Substitutions in an antibody Fv against Arabidopsis SWAP1

The target is SUPPRESSOR-OF-WHITE-APRICOT/SURP RNA-binding domain containing protein 1 (SWAP1) from Arabidopsis thaliana.

Target sequence: LPADVAMELNGVLGNLNGTKESIKSAKIWFMQRSPFAPALAEALRDRVFAMDDSDRQMHIVYLANDILFDSLQRRTNLHEFDNEALAFRPILGSMLGRIYHFPQNKEENQSRLEKILQFWASKEVFDQDTISSLEKEMKSGP

Starting Fv, with VH and VL each numbered sequentially: VH: QVQLQESGPGLVKPSQTLSLTCTVSGYSFTDYYIHWVRQAPGQGLEWMGSINPSGGSTSYNQKFKDRLTISKDTSKNQVVLTMTNMDPVDTATYYCARDLYFGEYYFDYWGHGTLVTVSS VL: DIVMTQTPLSLPVTPGEPASISCRASQSVSSYLAWYQQKPGQAPRLLIYDASNRATGIPPRFSGSGYGTDFTLTINNIESEDAAYYFCQQRDNWPYTFGEGTKVEIK

Folding the sequences together gives this model.
Amino acid sequence: LPADVAMELNGVLGNLNGTKESIKSAKIWFMQRSPFAPALAEALRDRVFAMDDSDRQMHIVYLANDILFDSLQRRTNLHEFDNEALAFRPILGSMLGRIYHFPQNKEENQSRLEKILQFWASKEVFDQDTISSLEKEMKSGP
Amino acid sequence: QVQLQESGPGLVKPSQTLSLTCTVSGYSFTDYYIHWVRQAPGQGLEWMGSINPSGGSTSYNQKFKDRLTISKDTSKNQVVLTMTNMDPVDTATYYCARDLYFGEYYFDYWGHGTLVTVSS
Amino acid sequence: DIVMTQTPLSLPVTPGEPASISCRASQSVSSYLAWYQQKPGQAPRLLIYDASNRATGIPPRFSGSGYGTDFTLTINNIESEDAAYYFCQQRDNWPYTFGEGTKVEIK
Repeated sequence: LPADVAMELNGVLGNLNGTKESIKSAKIWFMQRSPFAPALAEALRDRVFAMDDSDRQMHIVYLANDILFDSLQRRTNLHEFDNEALAFRPILGSMLGRIYHFPQNKEENQSRLEKILQFWASKEVFDQDTISSLEKEMKSGP
Repeated sequence: QVQLQESGPGLVKPSQTLSLTCTVSGYSFTDYYIHWVRQAPGQGLEWMGSINPSGGSTSYNQKFKDRLTISKDTSKNQVVLTMTNMDPVDTATYYCARDLYFGEYYFDYWGHGTLVTVSS
Repeated sequence: DIVMTQTPLSLPVTPGEPASISCRASQSVSSYLAWYQQKPGQAPRLLIYDASNRATGIPPRFSGSGYGTDFTLTINNIESEDAAYYFCQQRDNWPYTFGEGTKVEIK
């Protein structure tokens, strides 16, 4: 990940504050850098691991959700994952697991994460086998 | 059953402060944004602002930012709109509406609205 | 602020026939556009989200299309219960703004 892109990412994540506007702005920035999506997704996962605040961790999950939904609407083949879905798939299990087991707001966040997985299943962001794998990894921990 | 219900005074005098409450039920309070939208008699809809009840972050239409506060009481499943210095042009039906904060950015359930008349 | 312009503002219709309402944004809103129905004395009801997706429980005679600045709500096979005001709303940028509304009336 280029140093200038990494510095920009730090600024973008510093501006996430739980409003829909801040999450949308971050998503727009991310989608403009689609060729870097795998490295950026890994950086988002790494940031969630470094955070000590589950509210800010959840903001990153909502950002990932917004990115995945935007990319889903652009998917050209229903039987293939789009670029962003492919970029997030390898890191989502551990990212969600970090939050699932985090002590702050644990019960609320566990419920939210389970609902988000069911939402992704219902909208076919990922296939059911992928959702089942993500849920297993999330619950078994980081 | 998802329900949103606005409550508050139907009549307010000019220059006074309006306080409206949106009480929600049938879903987890902290899972959805709550927005306030008003509609003057015979007019269109105007978005006023919103709150994320999972931390209290707010967004306001700049038109109202100096007079409008949106706050929450998680223990009562309530969102409160407070608007100072009311004027007869603020006469409107005030709605609260919920908004899914992942995936879909549209108001799927609305309250029934409460008419607020501002007059002497 | 993004201005949402609806045409027509009044639309007399005959049951059984199609009707179309246009919504134009002053700048691109991508697909972040919703349509609502509002009957007198009632709160708005969501019909279409993301420009073209029907909300839960909305009959298939309602459809939406468009992208960017030009959007259309189509009501096929108008029924008498469809008499109402119809509003578009953009959610691309705040403040979120609504169109002026179109009054659909049965002739």

All structures and binding effects here are computed predictions that only experiments could confirm.

What does VH L100->R do in CDR-H3, where the leucine's backbone hydrogen-bonds to target K20? It is predicted to stabilize the complex greatly, and the variant becomes the parent, the design that further substitutions build on. Arginine makes the same backbone bond, so the contacts do not explain the gain.

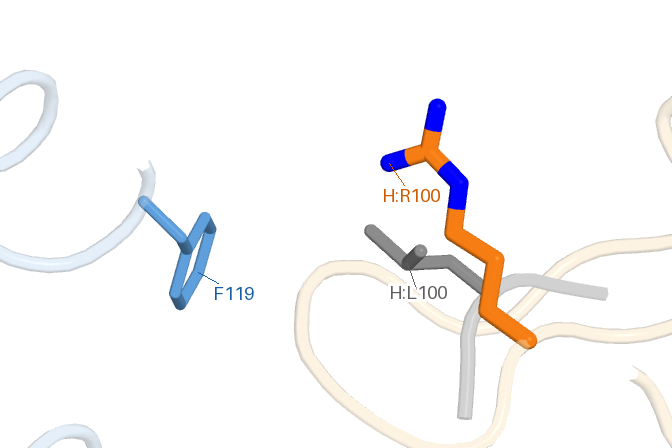
VH L100->R near target F119, with the old side chain gray, the new one orange and the target blue. Each close-up shows one of several predicted models, with close polar atoms joined by dashes; the text goes by what most predictions agree on, which may be fewer bonds.

What if VH R100->L comes with VL R91->Y and D92->E in CDR-L3? In the parent, VH R100 bonds to target K20 through its backbone, VL R91 sits near that lysine's like charge, and VL D92 forms a salt bridge with target K24. The modelled interaction gets weaker, so the parent stays. VL E92 keeps the bridge and the VL Y91 backbone bonds to target K24, but VH Y33 loses contact with target T19 and the K20 backbone. Undoing the first substitution is a plausible cause.

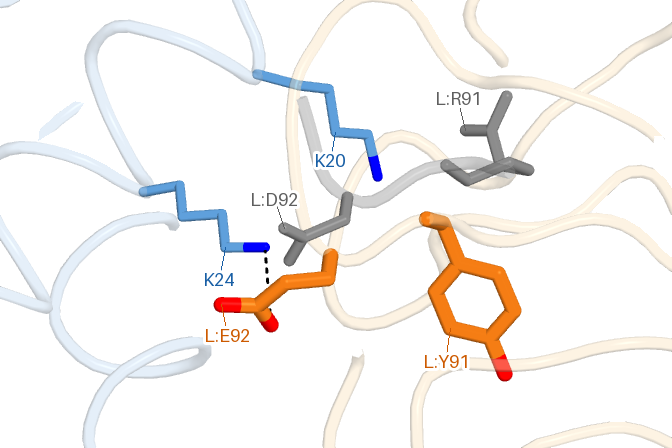
VL D92->E and R91->Y beside target K20 and K24.

How do VH R100->L and VL R91->Y fare with VH E104->Q, which replaces a glutamate paired with target K123? This third round is expected to hurt and is set aside. VH Q104 trades the salt bridge for a backbone bond to target K20, while VL Y91 only grazes target K24. The lost charge pair may contribute, though its effect is not isolated.

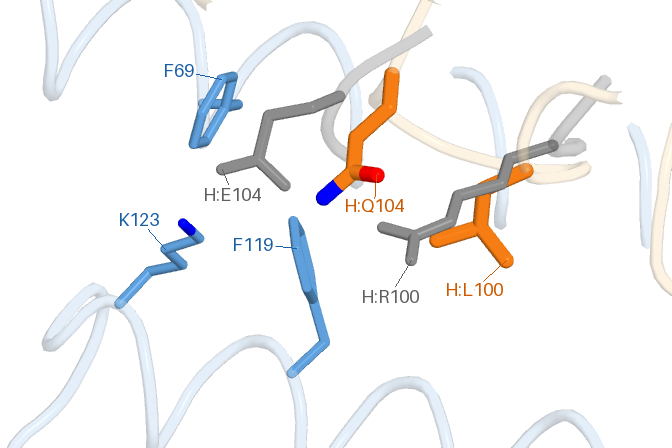
VH E104->Q and R100->L with target F69, F119 and K123.

What follows from VH Y33->S, D99->E and E104->M? The tyrosine lies against target T19 and K20 and bonds to the G18 and K20 backbone, while the two acids pair with target K20 and K123, respectively. The result is a far poorer predicted binder and is dropped. It cannot be placed reliably on the target, leaving its contacts unknown. Disturbing both the ring and the acid around target K20 may remove an anchor.

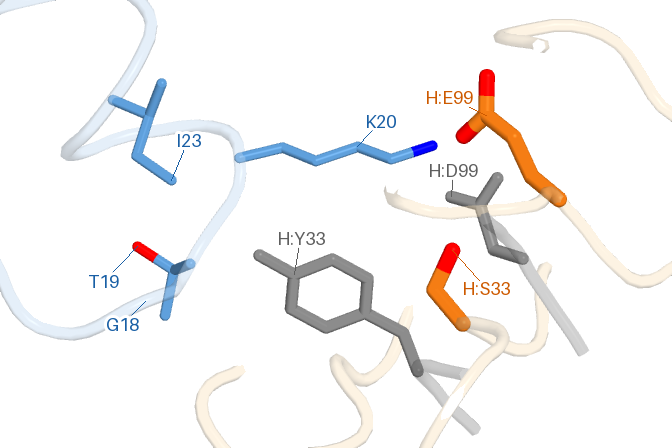
VH Y33->S and D99->E with target G18, T19, K20 and I23.

What about VH R100->L and VL R91->Y alongside VL S31->N, at a CDR-L1 serine with no lasting target contact? The set is predicted to destabilize the complex and is not kept. VL N31 hydrogen-bonds to target Q73 and VH L100 rests on target F119, but VH T30 loses its bond to target R112 and VH Y33 again loosens its hold. The added contacts apparently do not cover the losses.

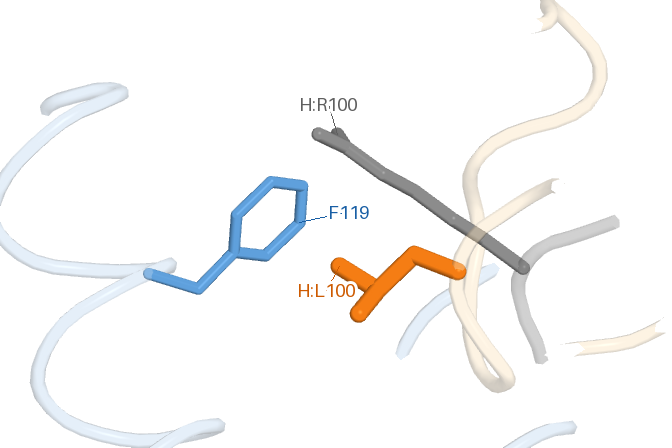
VH R100->L next to target F119.

And if VH R100->L and VL R91->Y are joined by VH G103->S, where glycine just brushes target N65 and F119? This is a poorer predicted binder, so the parent stands. The serine lies against target F119, but VH E104 loses its bridge to target K123. With four weaker variants sharing the first two substitutions, that pair looks like the likely cost.

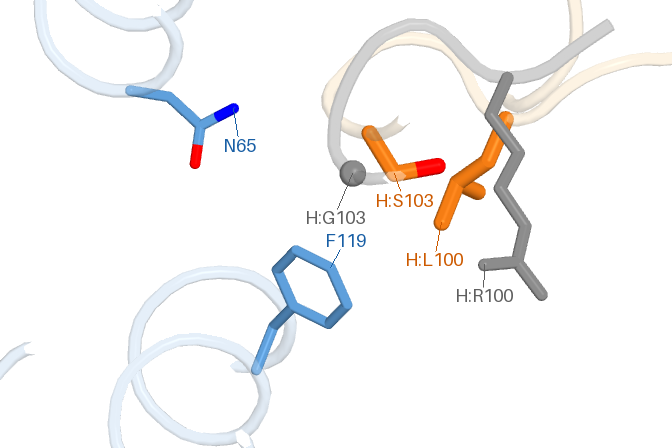
VH G103->S and R100->L with target N65 and F119.

What happens when VH S57->D joins VH R100->L, VH E104->Q and VL R91->Y? The serine, in CDR-H2, hydrogen-bonds to the backbone of target N17. The modelled interaction gets slightly stronger, and all four substitutions enter the parent. VH D57 fits against target N17 and G18 and bonds to the G18 backbone. It alone separates this variant from the third round's, so it earns the credit in this background, perhaps by gripping the target loop more closely.

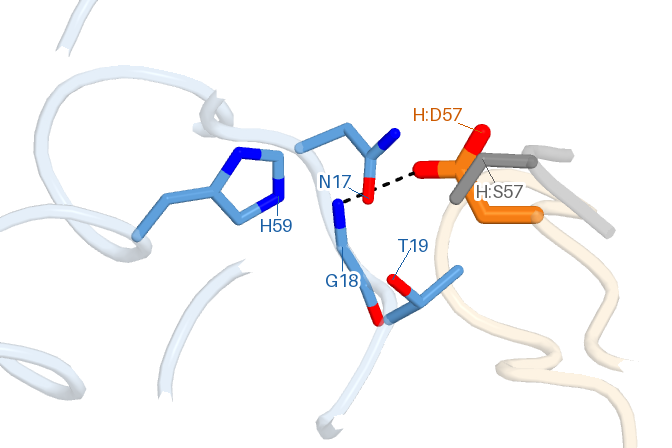
VH S57->D beside target N17, G18, T19 and H59.

How does this parent respond to VH D31->Q, VH G103->N and VL Y32->H? The aspartate, in CDR-H1, forms salt bridges with target R112 and K115; the glycine skims target N65 and D66, and the tyrosine target K27 and Q73. Together the substitutions are expected to hurt, and none is retained. VH Q31 hydrogen-bonds to target E108, S111 and K115, VH N103 bonds to target N65 and the Y62 backbone, and VL H32 hardly reaches target Q73. Neutral hydrogen bonds may be a poor exchange for an acid facing a basic patch.

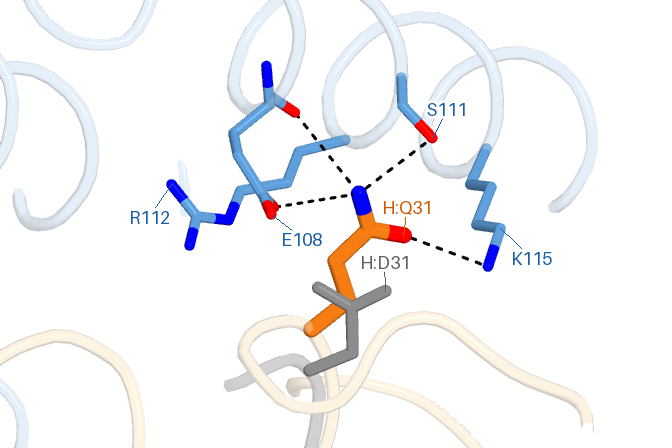
VH D31->Q among target E108, S111, R112 and K115.

What comes of VH S54->R, VH D57->T and VL W94->F? The serine lightly contacts target D55 and R112, the aspartate holds target N17 and G18, and the tryptophan covers target K20, E21 and K24. Predicted binding is about unchanged, and the parent remains. VH R54 forms salt bridges with target D55 and E108 but approaches the positive target R112. VH T57 bonds to the target N17 backbone instead of G18, and VL F94 leaves target K24, so gains and losses may cancel.

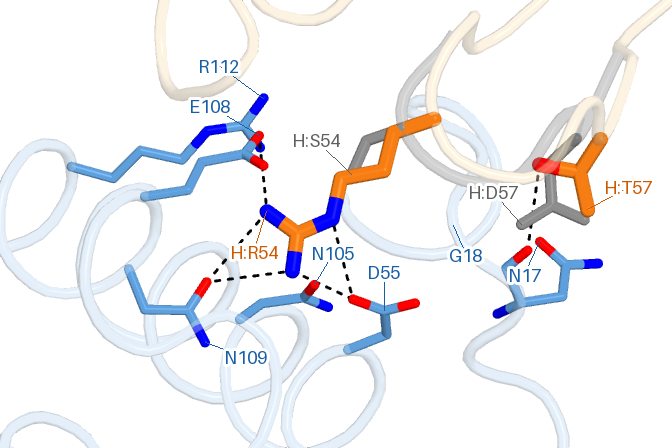
VH S54->R and D57->T with target N17, G18, D55, E108 and R112.

What is the effect of VH N52->Q with VL N53->E, Y91->D and D92->Q? VH N52 bonds to the target G18 backbone, and VL N53 has no regular partner. VL Y91 grazes target K24, which VL D92 holds by a salt bridge. The modelled interaction gets much weaker, and the set is discarded. VL D91 takes over the bridge from position 92 and VL E53 stays unengaged, while VH Q52 touches target G18 without bonding. VH T30 and D31 also lose their bonds to target R112, suggesting that the longer glutamine or the rearranged charges shift the fit.

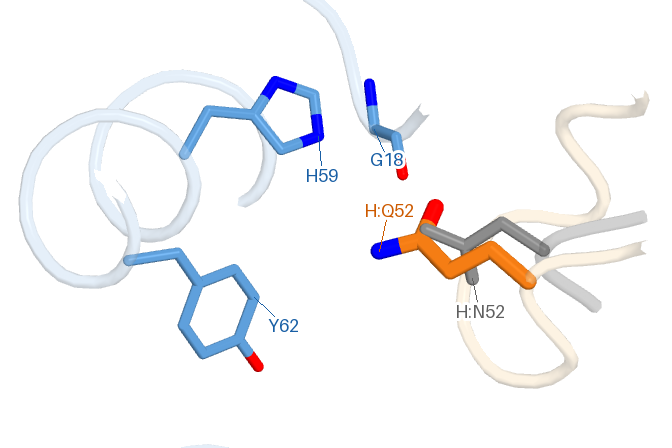
VH N52->Q near target G18, H59 and Y62.

What if VH S54->R and VL W94->F come with VH S28->D and Y101->F? VH S28 makes no consistent contact, while VH Y101 lies on target Y62, R112 and I116 and bonds to the R112 backbone. This is a better predicted binder and becomes the parent. VH F101 gives up that bond but also reaches target K115, and VH R54 again bridges target D55 and E108. VL F94 rests on target K20 and E21, and VL D92 loses its salt bridge. Phenylalanine may suit the nonpolar stems of the target's basic residues, and VH D28, without steady contact, may attract them from a distance, but no single cause is isolated.

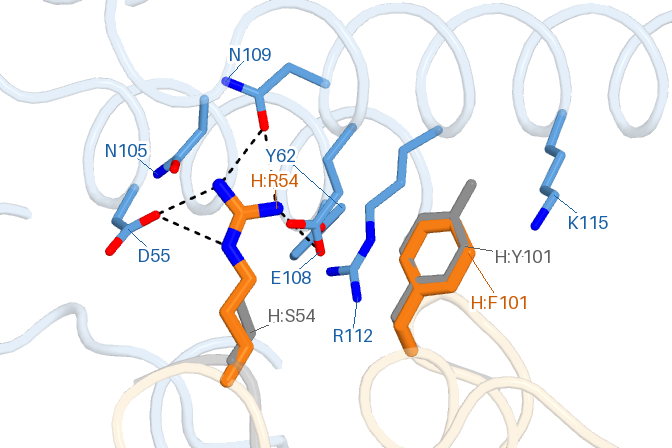
VH Y101->F and S54->R with target D55, Y62, E108, R112 and K115.

How do VL D50->Y and N53->R act in CDR-L2, where the old residues only brush target F69 and K123, respectively? They are predicted to destabilize the complex slightly and are left out. Both new residues hydrogen-bond to target Q73, but VL S31 loses its own bond there. VL R53 also brings positive charge near target K123, which may tip the balance.

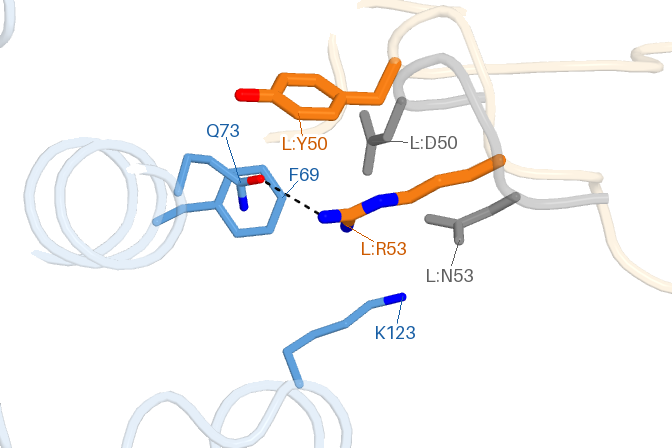
VL D50->Y and N53->R beside target F69, Q73 and K123.

Where do VH F101->Q, VH F102->N and VL D50->T lead? Between them the rings cover target Y62, N65, R112, K115, I116 and F119, while the aspartate skims target F69. The modelled interaction hardly changes, and the parent is kept. VH Q101 retains target Y62, VH N102 stays on target Y62, I116 and F119 while bonding to N65 and R112, and VL T50 has no stable contact. Those bonds and a new salt bridge from VH D28 to target K115 may offset the lost rings.

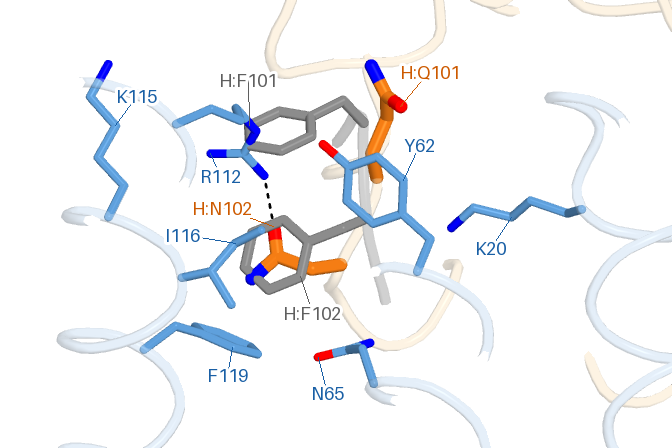
VH F102->N and F101->Q with target Y62, N65, R112, I116 and F119.

What do VH D57->Q, VL N53->D and VL D92->E bring? VH D57 bonds to the target G18 backbone, while the two VL residues lightly touch target K123 and K24, respectively. The combination is expected to help slightly and is carried forward. VH Q57 lies against target N17 and G18 without that bond, and both new acids remain at the fringe. The contacts offer no clear explanation, though attraction to nearby target lysines is possible.

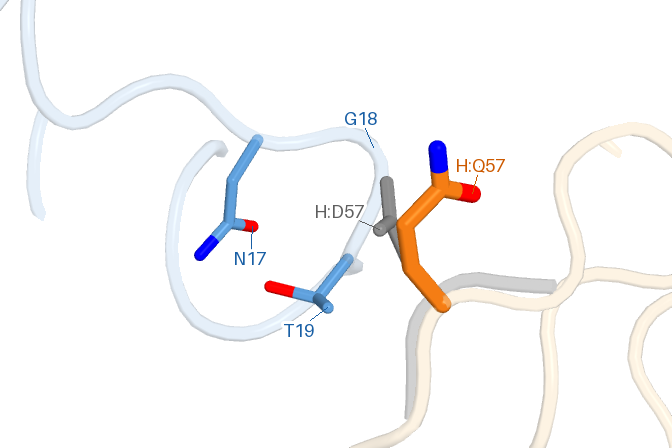
VH D57->Q beside target N17, G18 and T19.

Which design is best overall? It is this last one, a far better predicted binder than the start. It carries VH S28->D, S54->R, S57->Q, Y101->F and E104->Q, with VL N53->D, R91->Y, D92->E and W94->F.

Final Fv: VH: QVQLQESGPGLVKPSQTLSLTCTVSGYDFTDYYIHWVRQAPGQGLEWMGSINPRGGQTSYNQKFKDRLTISKDTSKNQVVLTMTNMDPVDTATYYCARDLFFGQYYFDYWGHGTLVTVSS VL: DIVMTQTPLSLPVTPGEPASISCRASQSVSSYLAWYQQKPGQAPRLLIYDASDRATGIPPRFSGSGYGTDFTLTINNIESEDAAYYFCQQYENFPYTFGEGTKVEIK

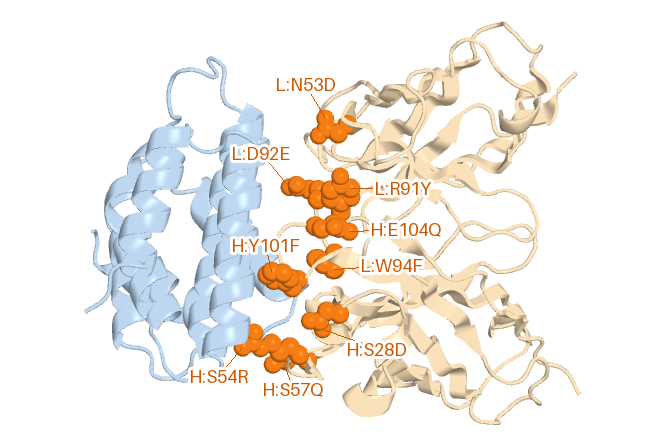
The final complex, with the target pale blue, the Fv pale orange and the substituted side chains as orange spheres.

So what does SWAP1 want from a binder? The predictions favor surrounding target K20 with an acid at VH 99 and aromatic rings at VH 33, VH 105 and VL 94, while VH Y33 and N52 bond to the target G18 backbone. Aspartate or glutamine at VH 57 fits the same loop. They also favor matched charges: an acid at VH 31 for target R112 and K115 and, less certainly, arginine at VH 54 for target D55 and E108. Phenylalanines at VH 101 and 102 cover the patch around target Y62, I116 and F119, although polar replacements are tolerated in one combination. Arginine at VH 100 is strongly favored in the starting background, even though the final design has leucine.

The predictions disfavor combinations that disturb VH Y33 and D99, lengthen VH N52, neutralize VH D31 or put positive charge beside target K123, though none of these is tested alone. Extra hydrogen bonds are no assurance of stronger predicted binding when they displace existing contacts.